The target was a bacterial RelE-domain-containing protein.

Target sequence: MTYKLVLSDEVRKQLKKMDKHVGLMLAKDMKKRLDGLTNPRQIGKALTGQFKGLWRYRVGSYRVICHIIDDELVVLALEVGHRKEIYK

Starting nanobody sequence: QVQLQESGGGLVQAGGSLRLSCAASGGYASLIPMAWFRQAPGKAREFAAGISSNGIRTDYEDSVKGRFTISRDNAKNTMYLQMNSLKPEDTAVYYCAALSLRALFGGWREENVFYWGKGTQVTVSS

Here is the predicted structure of the unmutated complex.
Amino acid sequence: MTYKLVLSDEVRKQLKKMDKHVGLMLAKDMKKRLDGLTNPRQIGKALTGQFKGLWRYRVGSYRVICHIIDDELVVLALEVGHRKEIYK
Amino acid sequence: QVQLQESGGGLVQAGGSLRLSCAASGGYASLIPMAWFRQAPGKAREFAAGISSNGIRTDYEDSVKGRFTISRDNAKNTMYLQMNSLKPEDTAVYYCAALSLRALFGGWREENVFYWGKGTQVTVSS
Repeated sequence: MTYKLVLSDEVRKQLKKMDKHVGLMLAKDMKKRLDGLTNPRQIGKALTGQFKGLWRYRVGSYRVICHIIDDELVVLALEVGHRKEIYK
Repeated sequence: QVQLQESGGGLVQAGGSLRLSCAASGGYASLIPMAWFRQAPGKAREFAAGISSNGIRTDYEDSVKGRFTISRDNAKNTMYLQMNSLKPEDTAVYYCAALSLRALFGGWREENVFYWGKGTQVTVSS
């Protein structure tokens, strides 16, 4: 069983606001890294505190915050940003 | 996408109480931070209260601390603002907002708002 990457509207807006080349490459890299995973928790970092219940993934110099929906086999991307903007 | 619907506004005498509700529709509304902003007549819209997606963190503007309490019920996808000890200065249009997770790093600013509600009027008479 594999998990499907789904981008929230918020992530779609964030990618659209980026430089066109950067946004297209980041979307492609996110799909390559996060779509089709068999164990999304193995390669992600579980977040704590005010982000408890969410997971953070590394995609190049960017970080993606996701929610894992096991019943639907979905990794839902909620936020994407440069590593300097997405940290604890 | 997320749609926000405020309710509970109205006219109340000073010293009174009012509870605002913001119903969110959308599959992931419970996963993002939410806030109340308010706009008094002739003033810029300003932050009043904010709450993280899991409810662990709440923040308040100084002028409402101790009088307002923000909460959320993620099972109902609804955020609340309990407003006690209301003053004429609290008269404003109150807006529900859903925000980027970045709000939890750099503050509750309008630039981090993804979605706004239509607003509900609160009028506090003396």

No binding was measured; all structures and effects described here were predicted.

## Mutant 1: Ile56Leu

The complex bearing Ile56Leu in CDR2 (residues numbered sequentially along each chain) was predicted to be about as tight as that of the starting nanobody, which remained the template. Both side chains only grazed target Gly49. Binder Asn54 gained a hydrogen bond to the backbone of target Lys52, without evident benefit.

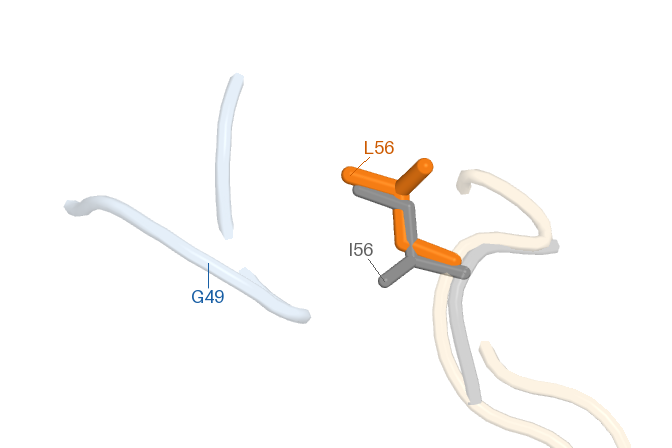
Ile56Leu beside target Gly49, with the old side chain in gray, the new one in orange and the target in blue. Throughout, dashed lines are the polar contacts of just the one model drawn; the text counts only contacts that most of the models share.

## Mutant 2: Ser52Arg

Ser52Arg in CDR2 sharply lowered predicted affinity relative to the template. The serine had made only marginal contact with target Gln50, and the mutant could not be placed reliably on the target. There may have been too little room for a long, charged side chain.

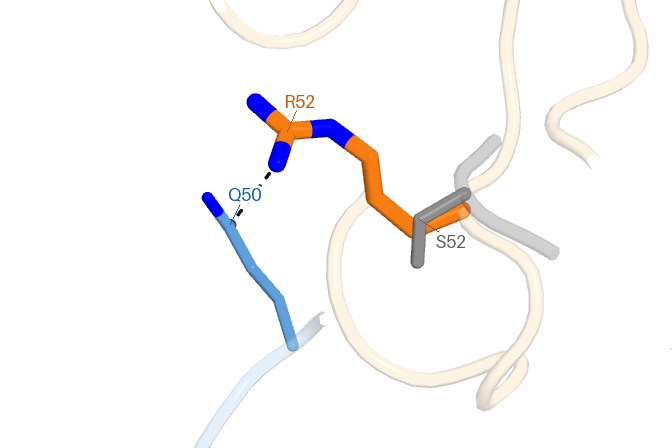
Ser52Arg beside target Gln50.

## Mutant 3: Phe114Arg

Phe114Arg in CDR3 was computed to be far worse than the template. The ring had packed against Glu10 and Gln14 on a target helix, whereas the mutant had no well-defined binding mode. Although arginine might in principle pair with the glutamate, a flat, nonpolar face appeared to suit this site better.

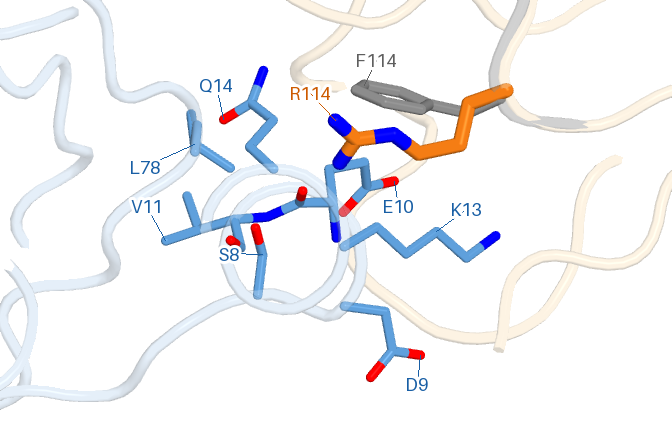
Phe114Arg laid onto the template pose, near target Glu10, Lys13 and Gln14.

## Mutant 4: Tyr28Lys

With Tyr28Lys in CDR1, the nanobody was expected to bind less well than the template. The tyrosine had hydrogen-bonded to target Glu10 and rested against Glu10, Leu76 and Leu78. No dependable structure emerged for lysine, whose charged, flexible chain was probably a poor partner for the leucines.

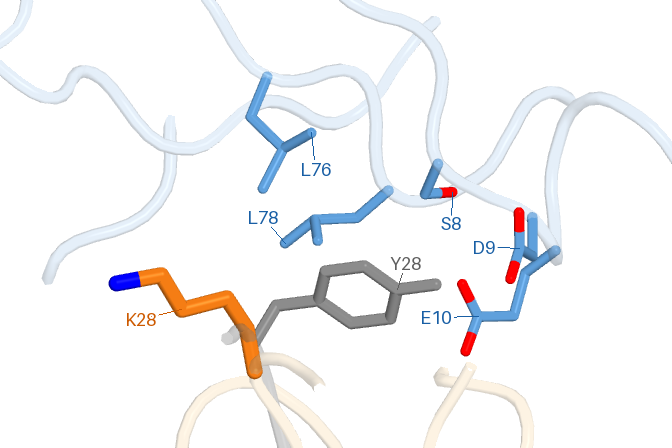
Tyr28Lys near target Glu10, Leu76 and Leu78.

## Mutant 5: Asn54Gly/Arg102Gly

The Asn54Gly/Arg102Gly mutant was predicted to hold the target far more weakly than the template did. Asn54 in CDR2 had hydrogen-bonded to the backbone of target Gly49 and Gln50. Arg102 in CDR3 had formed salt bridges with target Glu79 and Glu85 and a hydrogen bond to the Val80 backbone. Glycine can supply none of these side-chain interactions, and the mutant's placement was uncertain. This pair alone did not separate the two effects.

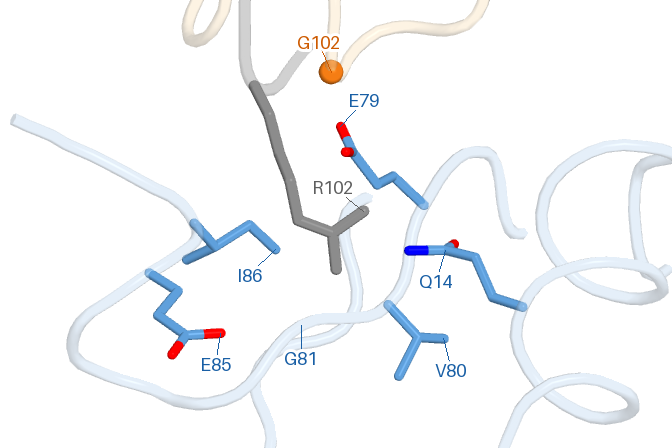
Arg102Gly near target Glu79, Val80 and Glu85.

## Mutant 6: Tyr28Lys/Phe114His

The Tyr28Lys/Phe114His form performed far worse than the template in the predictions. Both original rings had lain against target Glu10, and no reliable complex was obtained after their replacement. The loss was larger than with Tyr28Lys alone, suggesting that the smaller, more polar histidine did not substitute for binder Phe114.

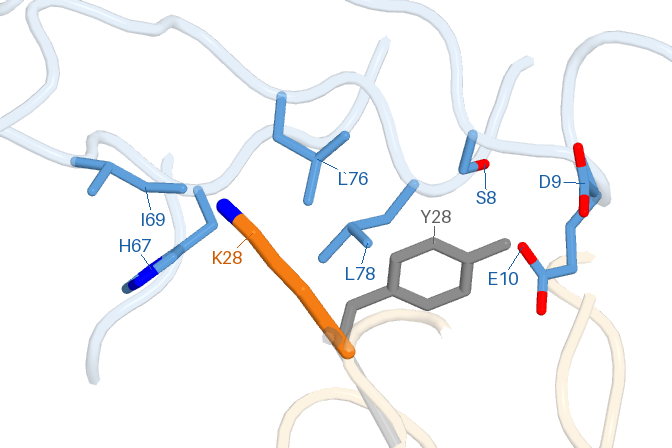
Tyr28Lys from the double mutant, laid onto the template pose near target Glu10, Leu76 and Leu78.

## Mutant 7: Gly106Ser

The complex bearing Gly106Ser in CDR3 was predicted to be tighter than that of the template. Neither residue touched the target consistently, so contacts did not explain the gain. Serine permits fewer backbone conformations than glycine and may have steadied the loop. This mutant became the template.

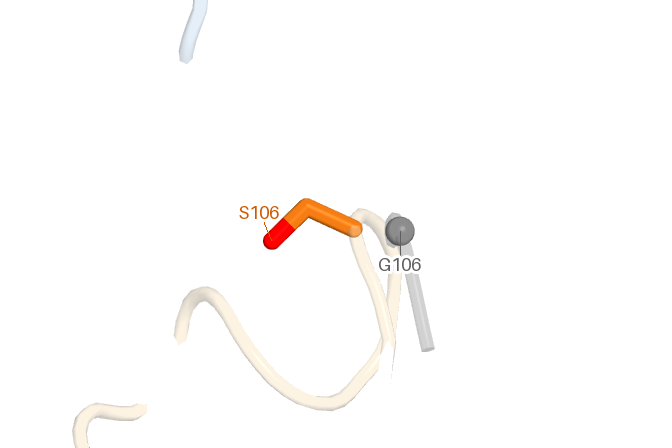
Gly106Ser, with no target residue close enough to be drawn.

## Mutant 8: Arg57Asn

Arg57Asn in CDR2 reduced predicted affinity relative to the new template. Arginine had both packed against target Gln50 and hydrogen-bonded to it, while asparagine kept only the packing. Although polar, the shorter side chain probably lacked the reach to make the bond.

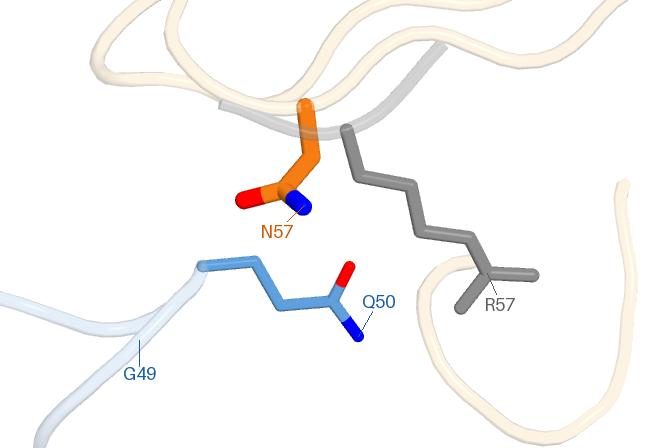
Arg57Asn beside target Gly49 and Gln50.

## Mutant 9: Asn54Gly

Asn54Gly alone was computed to be far worse than the template. It removed the amide that had bonded to the backbone of target Gly49 and Gln50, and left no clearly defined complex. The asparagine therefore appeared to anchor CDR2 to this target loop even with binder Arg102 intact, although added flexibility from glycine may also have contributed.

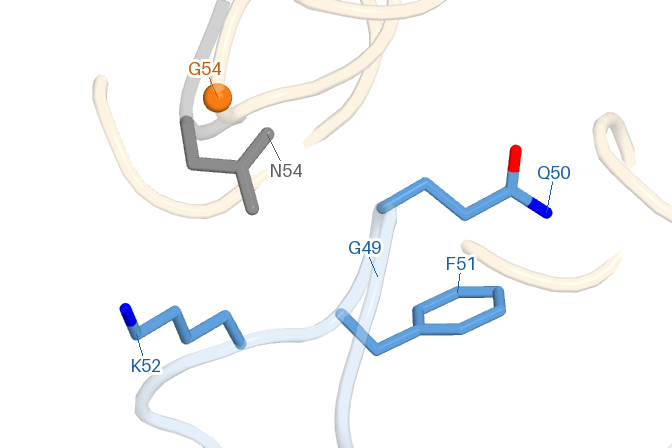
Asn54Gly beside target Gly49, Gln50, Phe51 and Lys52.

## Mutant 10: Arg57Ile/Leu104Ala

With Arg57Ile/Leu104Ala, the nanobody was expected to bind more weakly than the template. Ile57 stayed against target Gln50 but lost the hydrogen bond. In CDR3, Leu104 had covered target Gln50 and Phe51, whereas alanine scarcely reached Gln50.

Neighbouring contacts also shifted. Binder Arg102 gained packing with target Glu85 but lost its bond to the Val80 backbone, and binder Phe105 exchanged contact with target Ile86 for Gln50. The decline could not be assigned to either mutation alone.

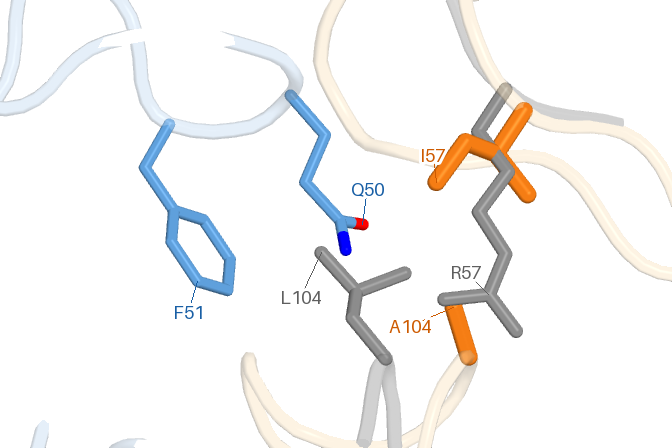
Arg57Ile/Leu104Ala beside target Gln50 and Phe51.

## Mutant 11: Tyr28Met

The Tyr28Met mutant was predicted to hold the target less firmly than the template did. In this template, Tyr28 packed only against target Leu76, and methionine did the same, so the contacts left the loss unexplained. Together with the lysine result, it suggested a preference for a rigid ring over a flexible chain.

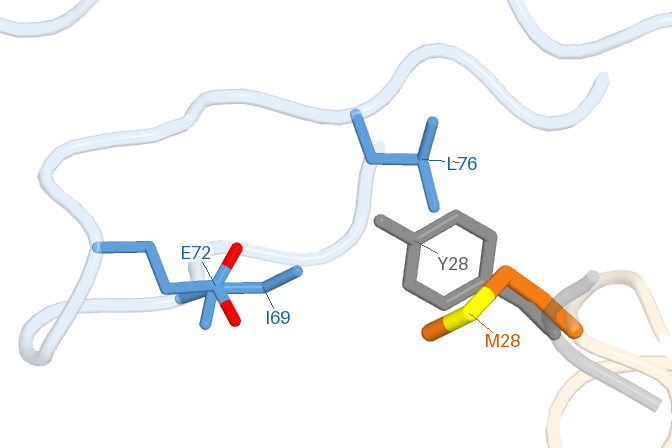
Tyr28Met near target Ile69, Glu72 and Leu76.

## Mutant 12: Ser52Leu

The Ser52Leu form fared far worse than the template in the predictions. Serine had only brushed target Gln50, yet leucine, like arginine, left the binding mode unresolved. Similar losses with a charged and a nonpolar replacement pointed to limited space, or to a role for serine in shaping CDR2.

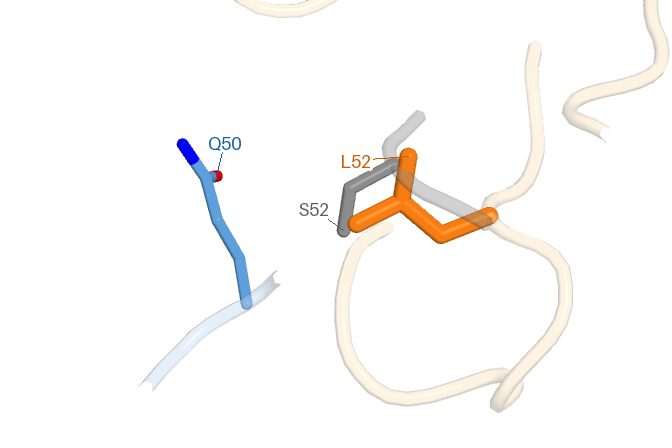
Ser52Leu beside target Gln50.

## Mutant 13: Leu101Asp

The complex bearing Leu101Asp in CDR3 was predicted to be far looser than that of the template. The leucine had nestled among target Phe51, Leu54, Ile65 and Glu79, with its backbone hydrogen-bonded to Glu79. The mutant could not be positioned with confidence. Aspartate would presumably bury a charge in a largely hydrophobic pocket, next to another carboxylate.

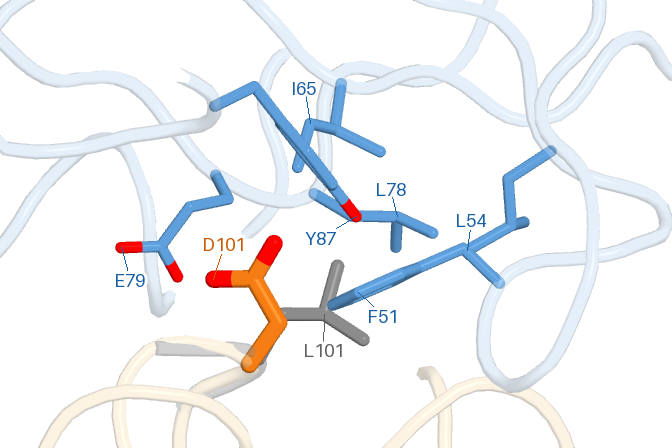
Leu101Asp laid onto the template pose, among target Phe51, Leu54, Ile65 and Glu79.

## Mutant 14: Phe105Leu

Phe105Leu in CDR3 greatly raised predicted affinity over the template. Phenylalanine had contacted target Phe51 and Ile86; leucine kept both and also reached Glu85 and Tyr87. Binder Arg102 gained packing with target Glu85, while binder Asn54 lost its packing with target Gln50. The smaller, branched side chain may have settled more closely between the target loops while remaining hydrophobic. This mutant, which retained Gly106Ser, became the template.

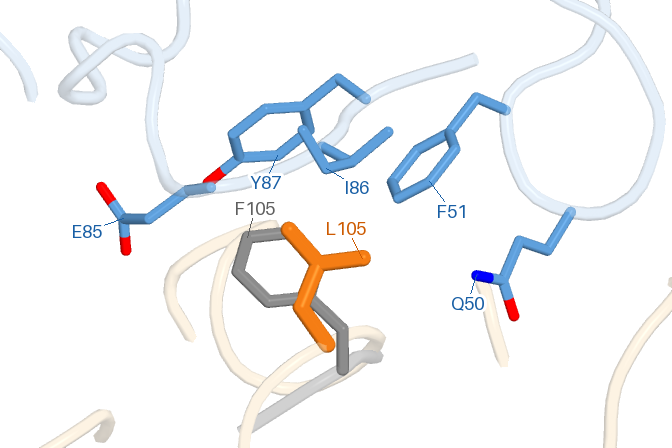
Phe105Leu among target Phe51, Glu85, Ile86 and Tyr87.

## Mutant 15: Ala29Val/Arg102Lys

Ala29Val/Arg102Lys was computed to improve on the template. Position 29 in CDR1 had no persistent target contact with either residue. Lys102 preserved the salt bridges to target Glu79 and Glu85 and the bond to the Val80 backbone, but not the packing with Glu85. The backbone of binder Gln1 also lost its hydrogen bond to target Asp9. These changes did not account for the gain, and neither mutation was tested alone. Both were carried forward.

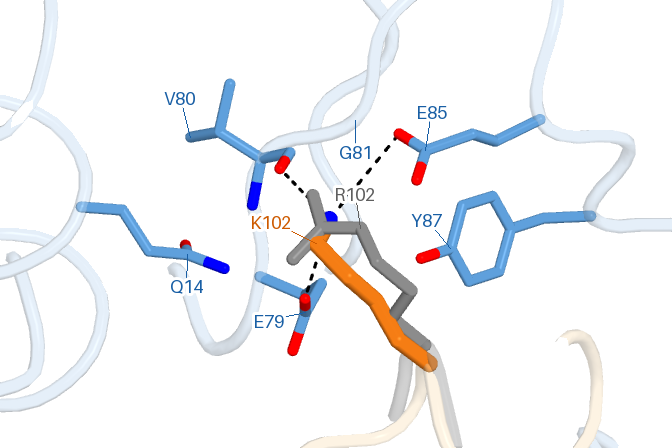
Arg102Lys near target Glu79, Val80 and Glu85.

## Mutant 16: Leu101Ala

With Leu101Ala, the nanobody was expected to bind far more weakly than the updated template. Alanine removed most of the side chain that had lain against target Phe51, Leu54, Ile65 and Glu79, and no trustworthy pose was found. Because no charge was introduced, a failure to fill the pocket could explain both this result and that of aspartate.

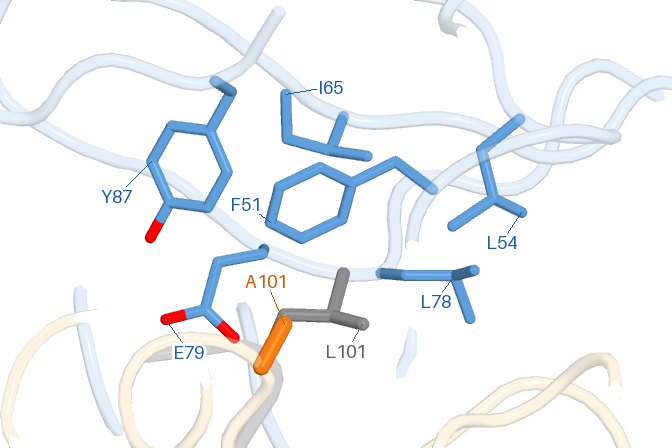
Leu101Ala laid onto the template pose, among target Phe51, Leu54, Ile65 and Glu79.

## Final design and target preferences

The best design carried Ala29Val/Arg102Lys/Phe105Leu/Gly106Ser. Its interface was modelled with confidence, and it was predicted to bind far better than the starting nanobody.

Final sequence: QVQLQESGGGLVQAGGSLRLSCAASGGYVSLIPMAWFRQAPGKAREFAAGISSNGIRTDYEDSVKGRFTISRDNAKNTMYLQMNSLKPEDTAVYYCAALSLKALLSGWREENVFYWGKGTQVTVSS

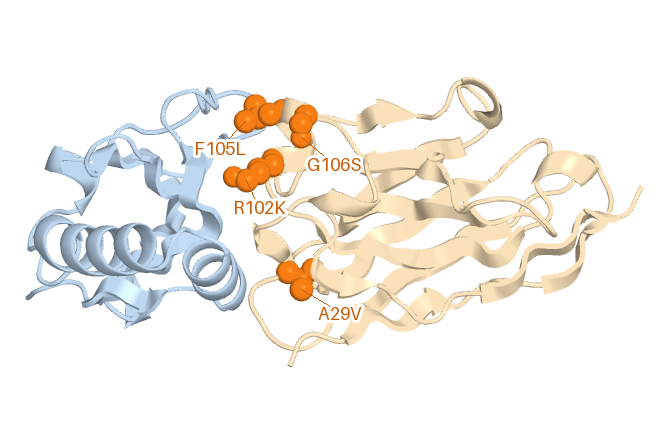
The final complex, with the target in pale blue, the binder in pale orange and the side chains that differ from the start as orange spheres.

The predictions favored a CDR3 that placed well-fitted hydrophobic side chains around target Phe51. Binder Leu101 occupied the pocket lined by target Leu54 and Ile65, binder Leu104 covered target Gln50 and Phe51, and leucine was preferred to phenylalanine at position 105. Beside this cluster, a positive residue at binder position 102, lysine in the final design, bridged target Glu79 and Glu85, while binder Ser100 hydrogen-bonded to the same Glu79. Serine was favored over glycine at position 106 despite making no steady contact.

The target loop from Gly49 to Lys52 was best matched by polar CDR2 side chains, with Asn54 bonding to its backbone and Arg57 reaching target Gln50. Elsewhere the predictions favored aromatic rings, with binder Tyr28 against target Leu76 and binder Phe114 against target Glu10. Binder Tyr115 also engaged Glu10, and binder Leu31 lay against target His67 and Leu78, although neither binder position was varied.

The predictions disfavored enlarging binder Ser52, shortening or charging Leu101, removing the hydrogen bonds of Asn54 or Arg57, and replacing Tyr28 or Phe114 with flexible or basic side chains.